# Shaping a nanobody against YazA

The target is YazA, a small protein of the UPF0213 family from Bacillus subtilis. The site in question spans beta strands and their neighbouring helices and loops, with a mix of hydrophobic and charged side chains.

Target sequence: METNNHFFYVVKCKDNSWYAGYTNDLHKRVKTHNDGKGAKYTKVRRPVELIFAESFSTKREAMQAEYYFKKLTRKKKELYIEEKRNSKEAVYVKAPNEL

The binder is a 124-residue nanobody with three binding loops, CDR1, CDR2 and CDR3.

Starting sequence: QWQLVESGGGLVQAGGSLRLSCTASGRTISPLIMGWYRQTAGNEREWVAYILIGGKTNYADSVKGRFTISRDNAKNTVYLQMNSLKPEDTAVYYCAASRTFFPGPMRLSDVDSWGQGTPVTVSS

Here is the predicted structure of the unmutated complex.
Amino acid sequence: METNNHFFYVVKCKDNSWYAGYTNDLHKRVKTHNDGKGAKYTKVRRPVELIFAESFSTKREAMQAEYYFKKLTRKKKELYIEEKRNSKEAVYVKAPNEL
Amino acid sequence: QWQLVESGGGLVQAGGSLRLSCTASGRTISPLIMGWYRQTAGNEREWVAYILIGGKTNYADSVKGRFTISRDNAKNTVYLQMNSLKPEDTAVYYCAASRTFFPGPMRLSDVDSWGQGTPVTVSS
Repeated sequence: METNNHFFYVVKCKDNSWYAGYTNDLHKRVKTHNDGKGAKYTKVRRPVELIFAESFSTKREAMQAEYYFKKLTRKKKELYIEEKRNSKEAVYVKAPNEL
Repeated sequence: QWQLVESGGGLVQAGGSLRLSCTASGRTISPLIMGWYRQTAGNEREWVAYILIGGKTNYADSVKGRFTISRDNAKNTVYLQMNSLKPEDTAVYYCAASRTFFPGPMRLSDVDSWGQGTPVTVSS
């Protein structure tokens, strides 16, 4: 039974470069990269480590996020991930430690 | 609109066991990181465990070896098996979901959706 799993993800390679992709099975895709059967770029830069992933309701949304991200400079890619986390932190962080 | 609903809480004697369930409606849990948190009166919610999309688990030190998180994507349900319960485990337990993975420890702010909570009381 197929579920609607649509991931935009980013891995960090051995040389500290980043590779972004789309997948419907995040753990399988990362393993495929590390087995040398993923992409030409990652094969020669193994091992890779997952550093960001986001699930979407549709394949289109996940691939749009991937497309947008791939065009960014490295500094803007870092900012994208940081802003995603800080935006969530601003919404969900409670008042400073009451104790 | 989707929601998480916890069940299985209650009163149990120290040394006993409970199994919590969290069932999602309106959305599948398979693409989500799922977790359990707990909260005592006057304190912030405390992380207990999470389970990643591929099934890898992680636990707070205070519950390692006693609690087990699992998921059944076909039933759209996450479980927390709680064994060897102590009075200190008394809390309201919350199911949590996130669609975004960040490296390192899961923060409260990483959670996108919470359940309403199920109370657990462990009596001595």

Numbering runs sequentially along each chain and follows no antibody scheme. Every structure and outcome here is computed, with nothing measured in an assay. Each design applies its swaps to the running best, initially the starting nanobody, which has no reliable predicted placement on YazA.

## Design 1: Polar swaps in all three loops

The binder swaps are Pro31 to Gln, Ile53 to Ser, Phe102 to Gln and Arg107 to Glu. Predicted binding is as poor as that of the running best. Three nonpolar side chains turn polar and a charge reverses, but no trustworthy interface emerges.

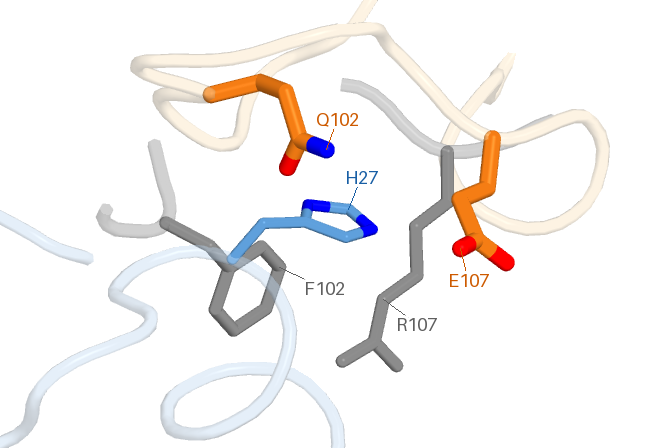
Phe102 to Gln and Arg107 to Glu near target His27, with the old binder overlaid on the new pose, old side chains gray, new ones orange and target residues blue. The close-ups each come from a single predicted structure, whose polar contacts are dashed; only those that persist from model to model count as bonds in the text.

## Design 2: Positions 31, 101 and 109

With Pro31 to His, Phe101 to Tyr and Ser109 to Asp, the modelled complex stays as weak as before. A polar ring in CDR1, plus a hydroxyl and a negative charge in CDR3, leaves the placement unresolved.

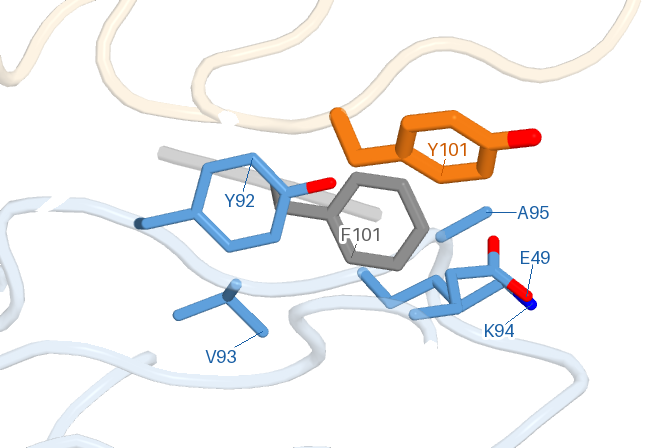
Phe101 to Tyr, overlaid on the new pose, near target Glu49, Tyr92 and Lys94.

## Design 3: Positions 53, 100, 101 and 108

The variant with Ile53 to Ser, Thr100 to Val, Phe101 to Trp and Leu108 to Pro keeps the same poor predicted affinity. Valine and tryptophan offer more hydrophobic surface in CDR3, yet this combination finds no dependable fit.

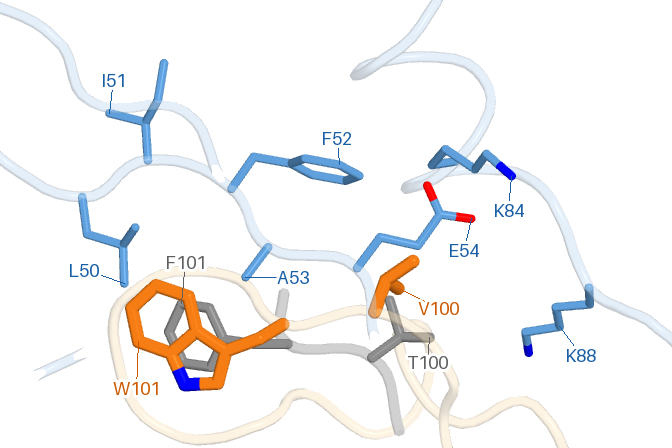
Phe101 to Trp and Thr100 to Val beside target Leu50 through Glu54, Lys84 and Lys88.

## Design 4: Positions 100 and 102

Thr100 to Gly and Phe102 to Tyr make for an equally poor binder in the prediction. Glycine allows more backbone freedom and tyrosine adds a polar tip, but there are still no credible contacts to interpret.

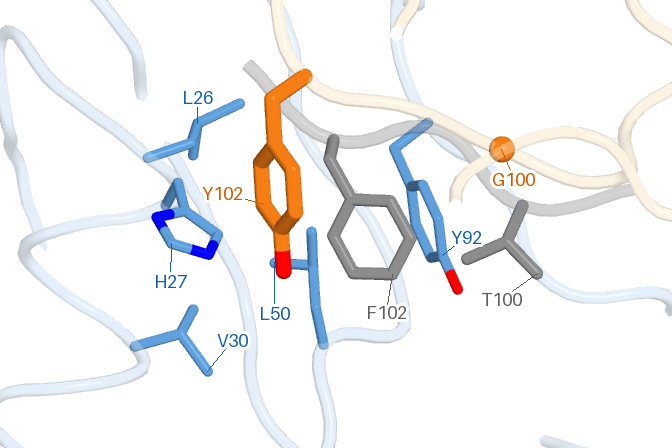
Phe102 to Tyr and Thr100 to Gly, overlaid on the new pose, near target Leu26, His27, Leu50 and Tyr92.

## Design 5: Positions 27, 31, 102 and 109

This design combines Arg27 to His, Pro31 to Thr, Phe102 to Gln and Ser109 to Glu. Its computed binding parallels the weak running best. The loops become more negative without settling convincingly on the target.

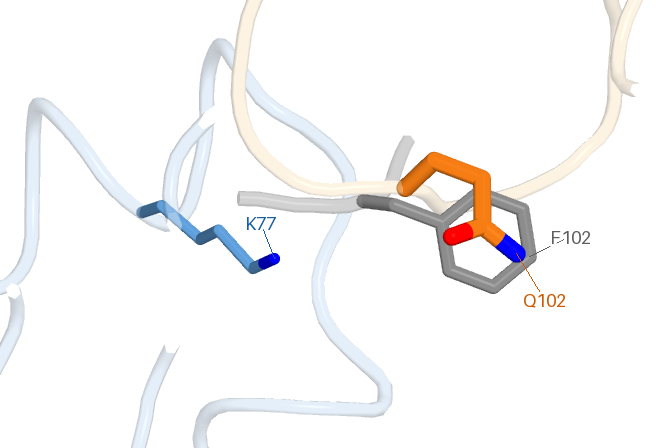
Phe102 to Gln, overlaid on the new pose, near target Lys77.

## Design 6: Positions 31, 99, 102 and 111

After Pro31 to His, Arg99 to Lys, Phe102 to Asp and Val111 to Met, the predicted complex remains just as weak. The sharpest change trades an aromatic ring for an acid, and the placement stays uncertain. The starting nanobody is still the running best.

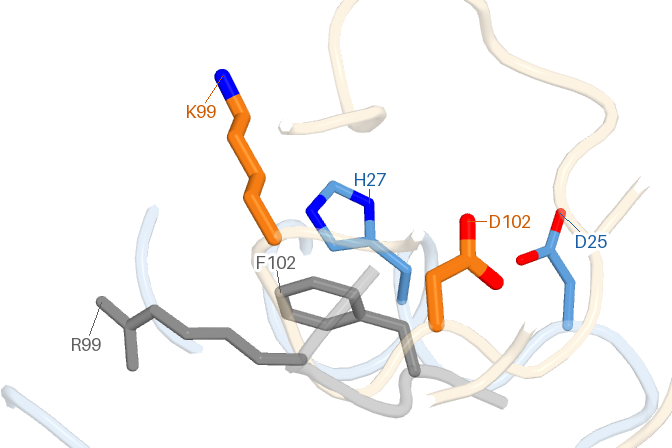
Phe102 to Asp and Arg99 to Lys, overlaid on the new pose, near target Asp25 and His27.

## Design 7: Positions 29, 100 and 101

The variant with Ile29 to Phe, Thr100 to Ile and Phe101 to Trp gains a great deal of predicted affinity and becomes the running best.

A well-defined interface now appears. In CDR1, Phe29 rests against target Asn4, Asn5 and Ser57. In CDR3, Ile100 meets target Phe52 and Glu54, while Trp101 lies over target Leu50, Ile51 and Phe52 and shares a backbone hydrogen bond with target Ala53.

Larger nonpolar side chains plausibly help seat both loops, with CDR3 along a target strand. No single swap can claim the gain, and Trp101 is not enough in Design 3.

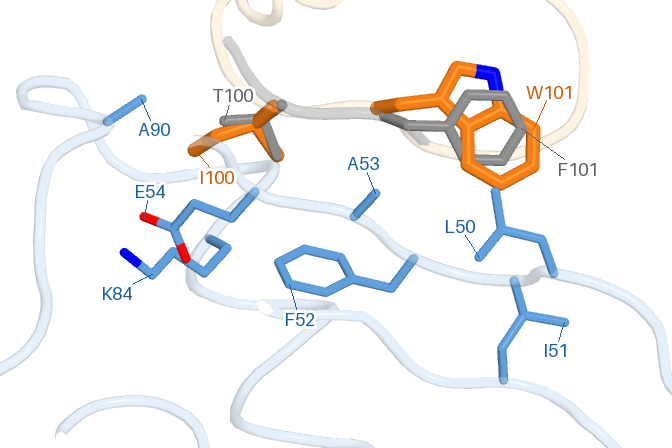
Phe101 to Trp and Thr100 to Ile beside target Leu50 through Glu54 and Lys84.

## Design 8: Positions 53, 56, 99 and 108

Ile53 to Asn, Lys56 to Phe, Arg99 to Lys and Leu108 to Glu make for a worse predicted binder, so none is kept.

Binder Asn53 still touches target Phe7, but a polar amide probably suits that ring less well than isoleucine. Binder Phe56 retains the contact with target His27 and adds Val30. Binder Lys99 keeps the salt bridge to target Glu54, but loses arginine's packing there and its side-chain hydrogen bond to target Ser55. Binder Glu108 finds no steady partner, and Pro105 loses its hydrogen bond to target Arg85. Any of these losses could outweigh the few contacts gained.

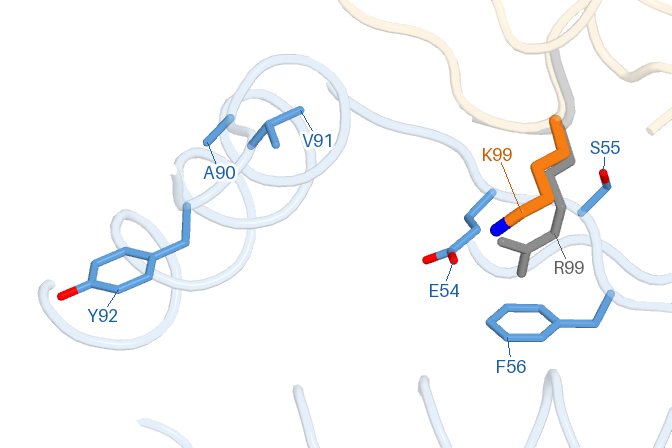
Arg99 to Lys beside target Glu54, Ser55 and Phe56.

## Design 9: Positions 30 and 56

With Ser30 to Thr and Lys56 to Ser, predicted binding slightly outperforms the running best, and both swaps carry forward.

Binder Thr30 keeps the backbone hydrogen bond to target Asn5 and adds packing and a backbone hydrogen bond with target Thr3. The shorter binder Ser56 lets go of target His27, which suggests that contact is dispensable. Binder Phe29 also reaches target Phe56, and binder Ile53 reaches target Asn5. A closer fit around the target's N-terminus may explain the small gain.

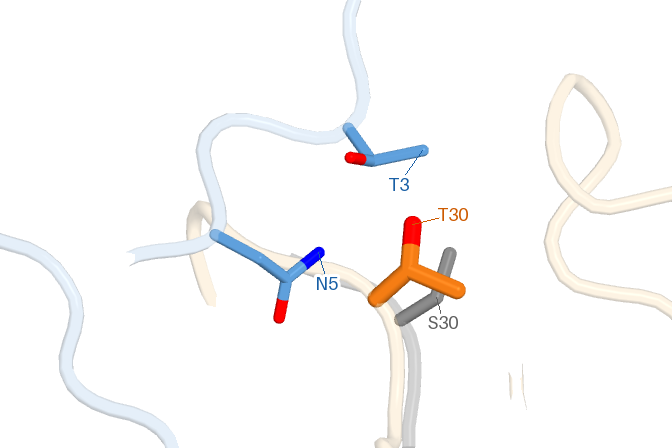
Ser30 to Thr beside target Thr3 and Asn5.

## Design 10: Positions 29, 103, 107 and 109

Owing to Phe29 to Lys, Pro103 to Trp, Arg107 to Asp and Ser109 to Tyr, the modelled complex weakens sharply, and the design is dropped.

Beforehand, binder Phe29 nestles against target Asn4, Asn5 and Ser55 through Ser57. Binder Pro103, Arg107 and Ser109 touch target Ile51, Arg85 and Glu89, respectively. Afterwards the nanobody has no reliable placement. The lost ring, the added bulk in CDR3 or the reversed charge could each be responsible.

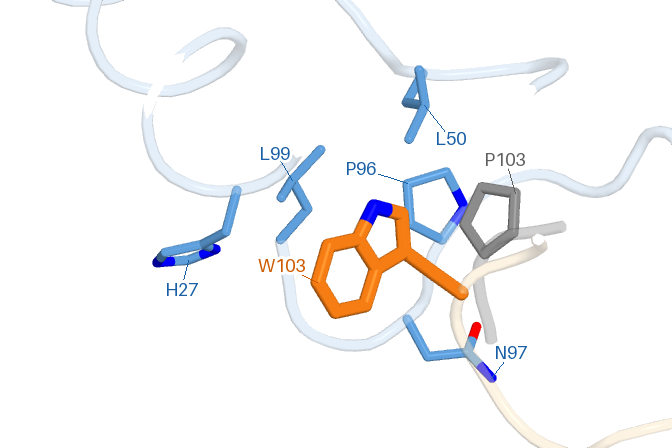
Pro103 to Trp, overlaid on the new pose, near target His27, Leu50 and Pro96.

## Design 11: Positions 30, 99, 103 and 108

The variant with Thr30 to Ser, Arg99 to Lys, Pro103 to Gly and Leu108 to Glu makes a large gain in predicted affinity and becomes the running best.

Where binder Pro103 only leans on target Ile51, Gly103 forms a backbone hydrogen bond with it. Glycine has the amide hydrogen that proline lacks, without the bulk of tryptophan, which may let CDR3 pair further along the target strand. Binder Glu108 hydrogen bonds to and lies against target Tyr92, whereas leucine has no lasting contact. Binder Ser109 joins it at that ring.

Meanwhile, binder Ser30 gives up target Thr3, and binder Lys99 keeps only the salt bridge to target Glu54 and a backbone pairing with target Ser55. Lys99 and Glu108 also appear in the unsuccessful Design 8, so any benefit from them seems to depend on context, perhaps on Gly103.

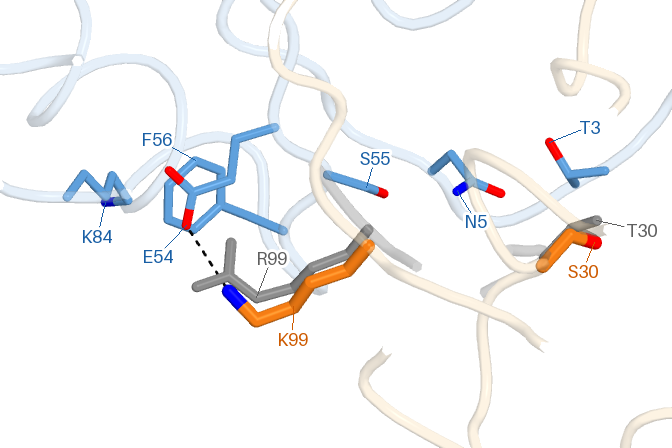
Arg99 to Lys and Thr30 to Ser with target Thr3, Asn5, Glu54 and Ser55.

## Design 12: Positions 100 and 101

Ile100 to Thr and Trp101 to Phe make for an essentially unchanged predicted binder, and the running best stands.

Binder Thr100 touches only target Phe52, whereas isoleucine also reaches Glu54, Lys84 and Lys88. Binder Phe101 keeps the backbone bond to target Ala53 and spreads from target Leu50 onto Ile51 and Phe52. The bond from binder Gly103 to target Ile51 disappears, while new hydrogen bonds, including binder Trp114 to target Tyr92, may compensate. Both swaps restore starting residues, so the Ile100 and Trp101 pair is not essential in this background.

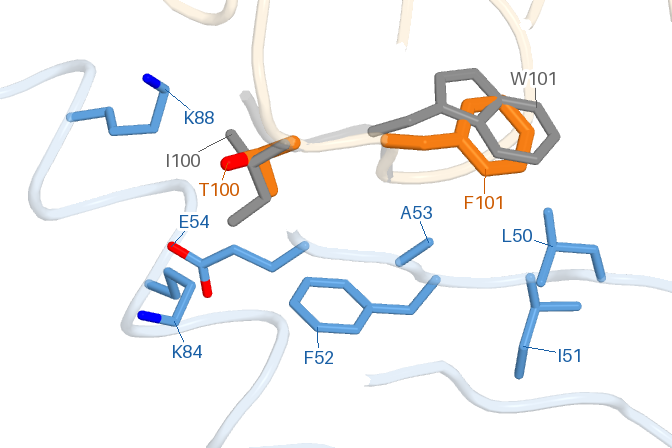
Trp101 to Phe and Ile100 to Thr beside target Leu50 through Glu54, Lys84 and Lys88.

## Design 13: Positions 98, 99, 100 and 103

With Ser98 to Gly, Lys99 to Arg, Ile100 to Thr and Gly103 to Pro, computed binding underperforms the running best, which stays in place.

The nanobody shifts on the target. Binder position 98 has no steady partner either way, and Arg99 regains its extra contacts with target Glu54 and Ser55. However, binder Thr100 touches only target Glu54, Pro103 forfeits the backbone bond to target Ile51, and Glu108 loses its hydrogen bond to target Tyr92. This fits the idea that Gly103 helps position the loop, though it does not isolate that effect.

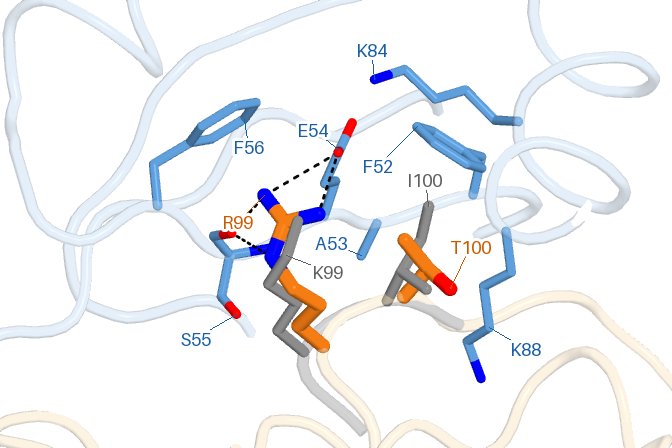
Lys99 to Arg and Ile100 to Thr beside target Phe52 through Phe56, Lys84 and Lys88.

## Design 14: Positions 100, 107, 108 and 109

After Ile100 to Tyr, Arg107 to Asn, Glu108 to Phe and Ser109 to His, the predicted complex weakens greatly, and the swaps are discarded.

In the running best, Ile100 fits between a target strand and helix, while positions 107 to 109 meet target Arg85, Glu89 and Tyr92. The new rings may crowd these spots, and phenylalanine cannot replace glutamate's hydrogen bond. With no dependable placement left, the cause stays uncertain.

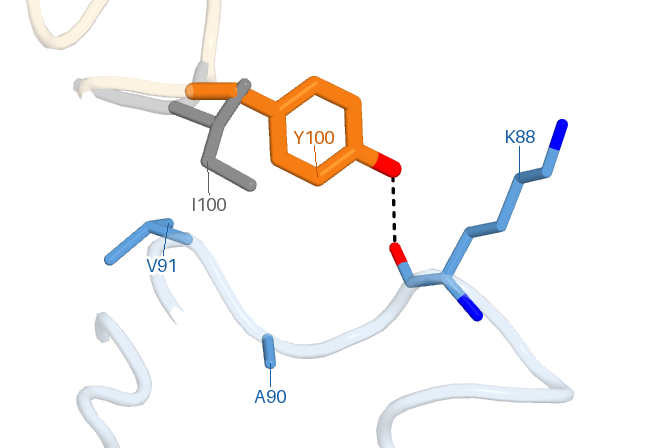
Ile100 to Tyr, overlaid on the new pose, near target Lys88, Ala90 and Val91.

## Design 15: Positions 29 and 100

The variant with Phe29 to Leu and Ile100 to Thr loses predicted affinity and is set aside.

Binder Leu29 has no steady contact, whereas phenylalanine lies against target Ser55 and Ser57. Nearby, binder Ser30 loses target Asn5, and binder Leu32 loses target Phe7 and Ala53, although CDR1 picks up other N-terminal contacts. Binder Thr100 keeps target Phe52 and Glu54 but misses Lys84 and Lys88. Since Design 12 tolerates Thr100, albeit alongside Phe101, the missing ring at 29 is the likelier cause.

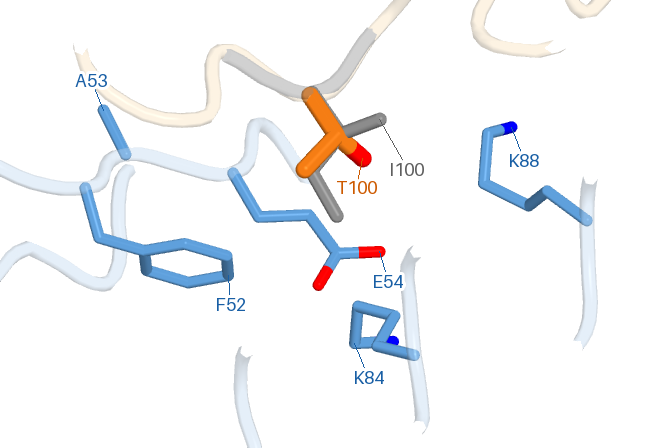
Ile100 to Thr beside target Phe52, Glu54, Lys84 and Lys88.

## Design 16: Positions 30, 54, 109 and 110

Ser30 to Leu, Gly54 to Ser, Ser109 to Tyr and Asp110 to Ser make for a far worse predicted binder, leaving the running best unchanged.

No clear placement survives. Binder Asp110 normally forms a salt bridge with target Arg85, which neutral serine cannot supply. Larger side chains may also fit poorly at binder position 30, beside target Asn5, and at 109, beside target Glu89 and Tyr92. Binder Gly54 only grazes target His27, so its contacts offer little explanation.

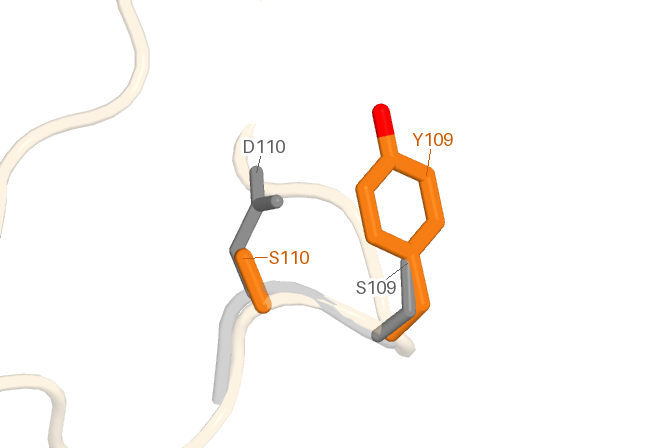
Ser109 to Tyr and Asp110 to Ser, overlaid on the new pose, with no target residue near enough to draw.

## Design 17: Positions 32 and 107

With Leu32 to Arg and Arg107 to Asn, predicted binding falls far below the running best, and neither swap is kept.

The placement again becomes unreliable. Binder Leu32 sits against target Phe7 and Ala53, a hydrophobic patch likely to disfavor a charge. Removing binder Arg107 might seem helpful, since it lies near the similarly charged target Arg85, but the two also pack together. Every design that replaces Arg107 lacks a clear placement, though always with other swaps present.

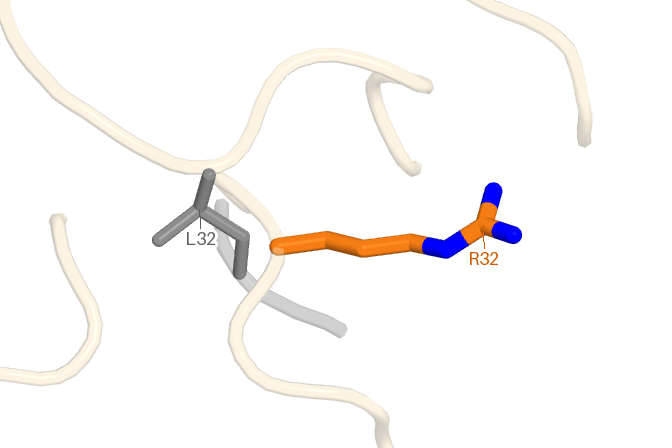
Leu32 to Arg, overlaid on the new pose, with no target residue near enough to draw.

## What YazA wants from a binder

The overall best is Design 11, predicted to bind far better than the start. It carries Ile29 to Phe, Lys56 to Ser, Arg99 to Lys, Thr100 to Ile, Phe101 to Trp, Pro103 to Gly and Leu108 to Glu.

Final sequence: QWQLVESGGGLVQAGGSLRLSCTASGRTFSPLIMGWYRQTAGNEREWVAYILIGGSTNYADSVKGRFTISRDNAKNTVYLQMNSLKPEDTAVYYCAASKIWFGGPMRESDVDSWGQGTPVTVSS

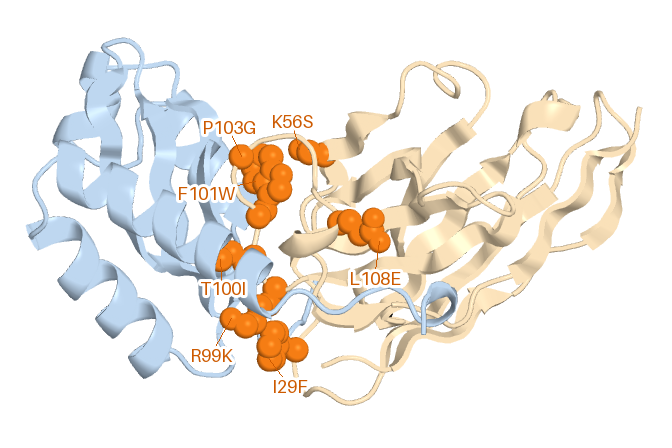
The final complex, with the target pale blue, the binder pale orange and side chains that differ from the start as orange spheres.

The predictions favor a CDR3 that pairs its backbone with a target strand, joining binder positions 99, 101 and 103 to target Ser55, Ala53 and Ile51. The best design has a positive residue at 99 for target Glu54, a compact branched residue at 100, an aromatic at 101 and glycine at 103. Its Phe102 bridges target Phe52 and the helix from Ile81 to Lys88.

Further along CDR3, the favored partners are acidic: Glu108 for target Tyr92, Asp110 for target Arg85 and Asp112 for target Lys88. In the other loops, the predictions favor an aromatic ring at 29 and hydrophobic residues at 32 and 53 against target Phe7.

The things to avoid come from combined swaps, so each is tentative: losing the ring at 29, placing a charge at 32, using proline at 103, adding bulky rings at 100, 103 or 109, and removing Arg107 or Asp110.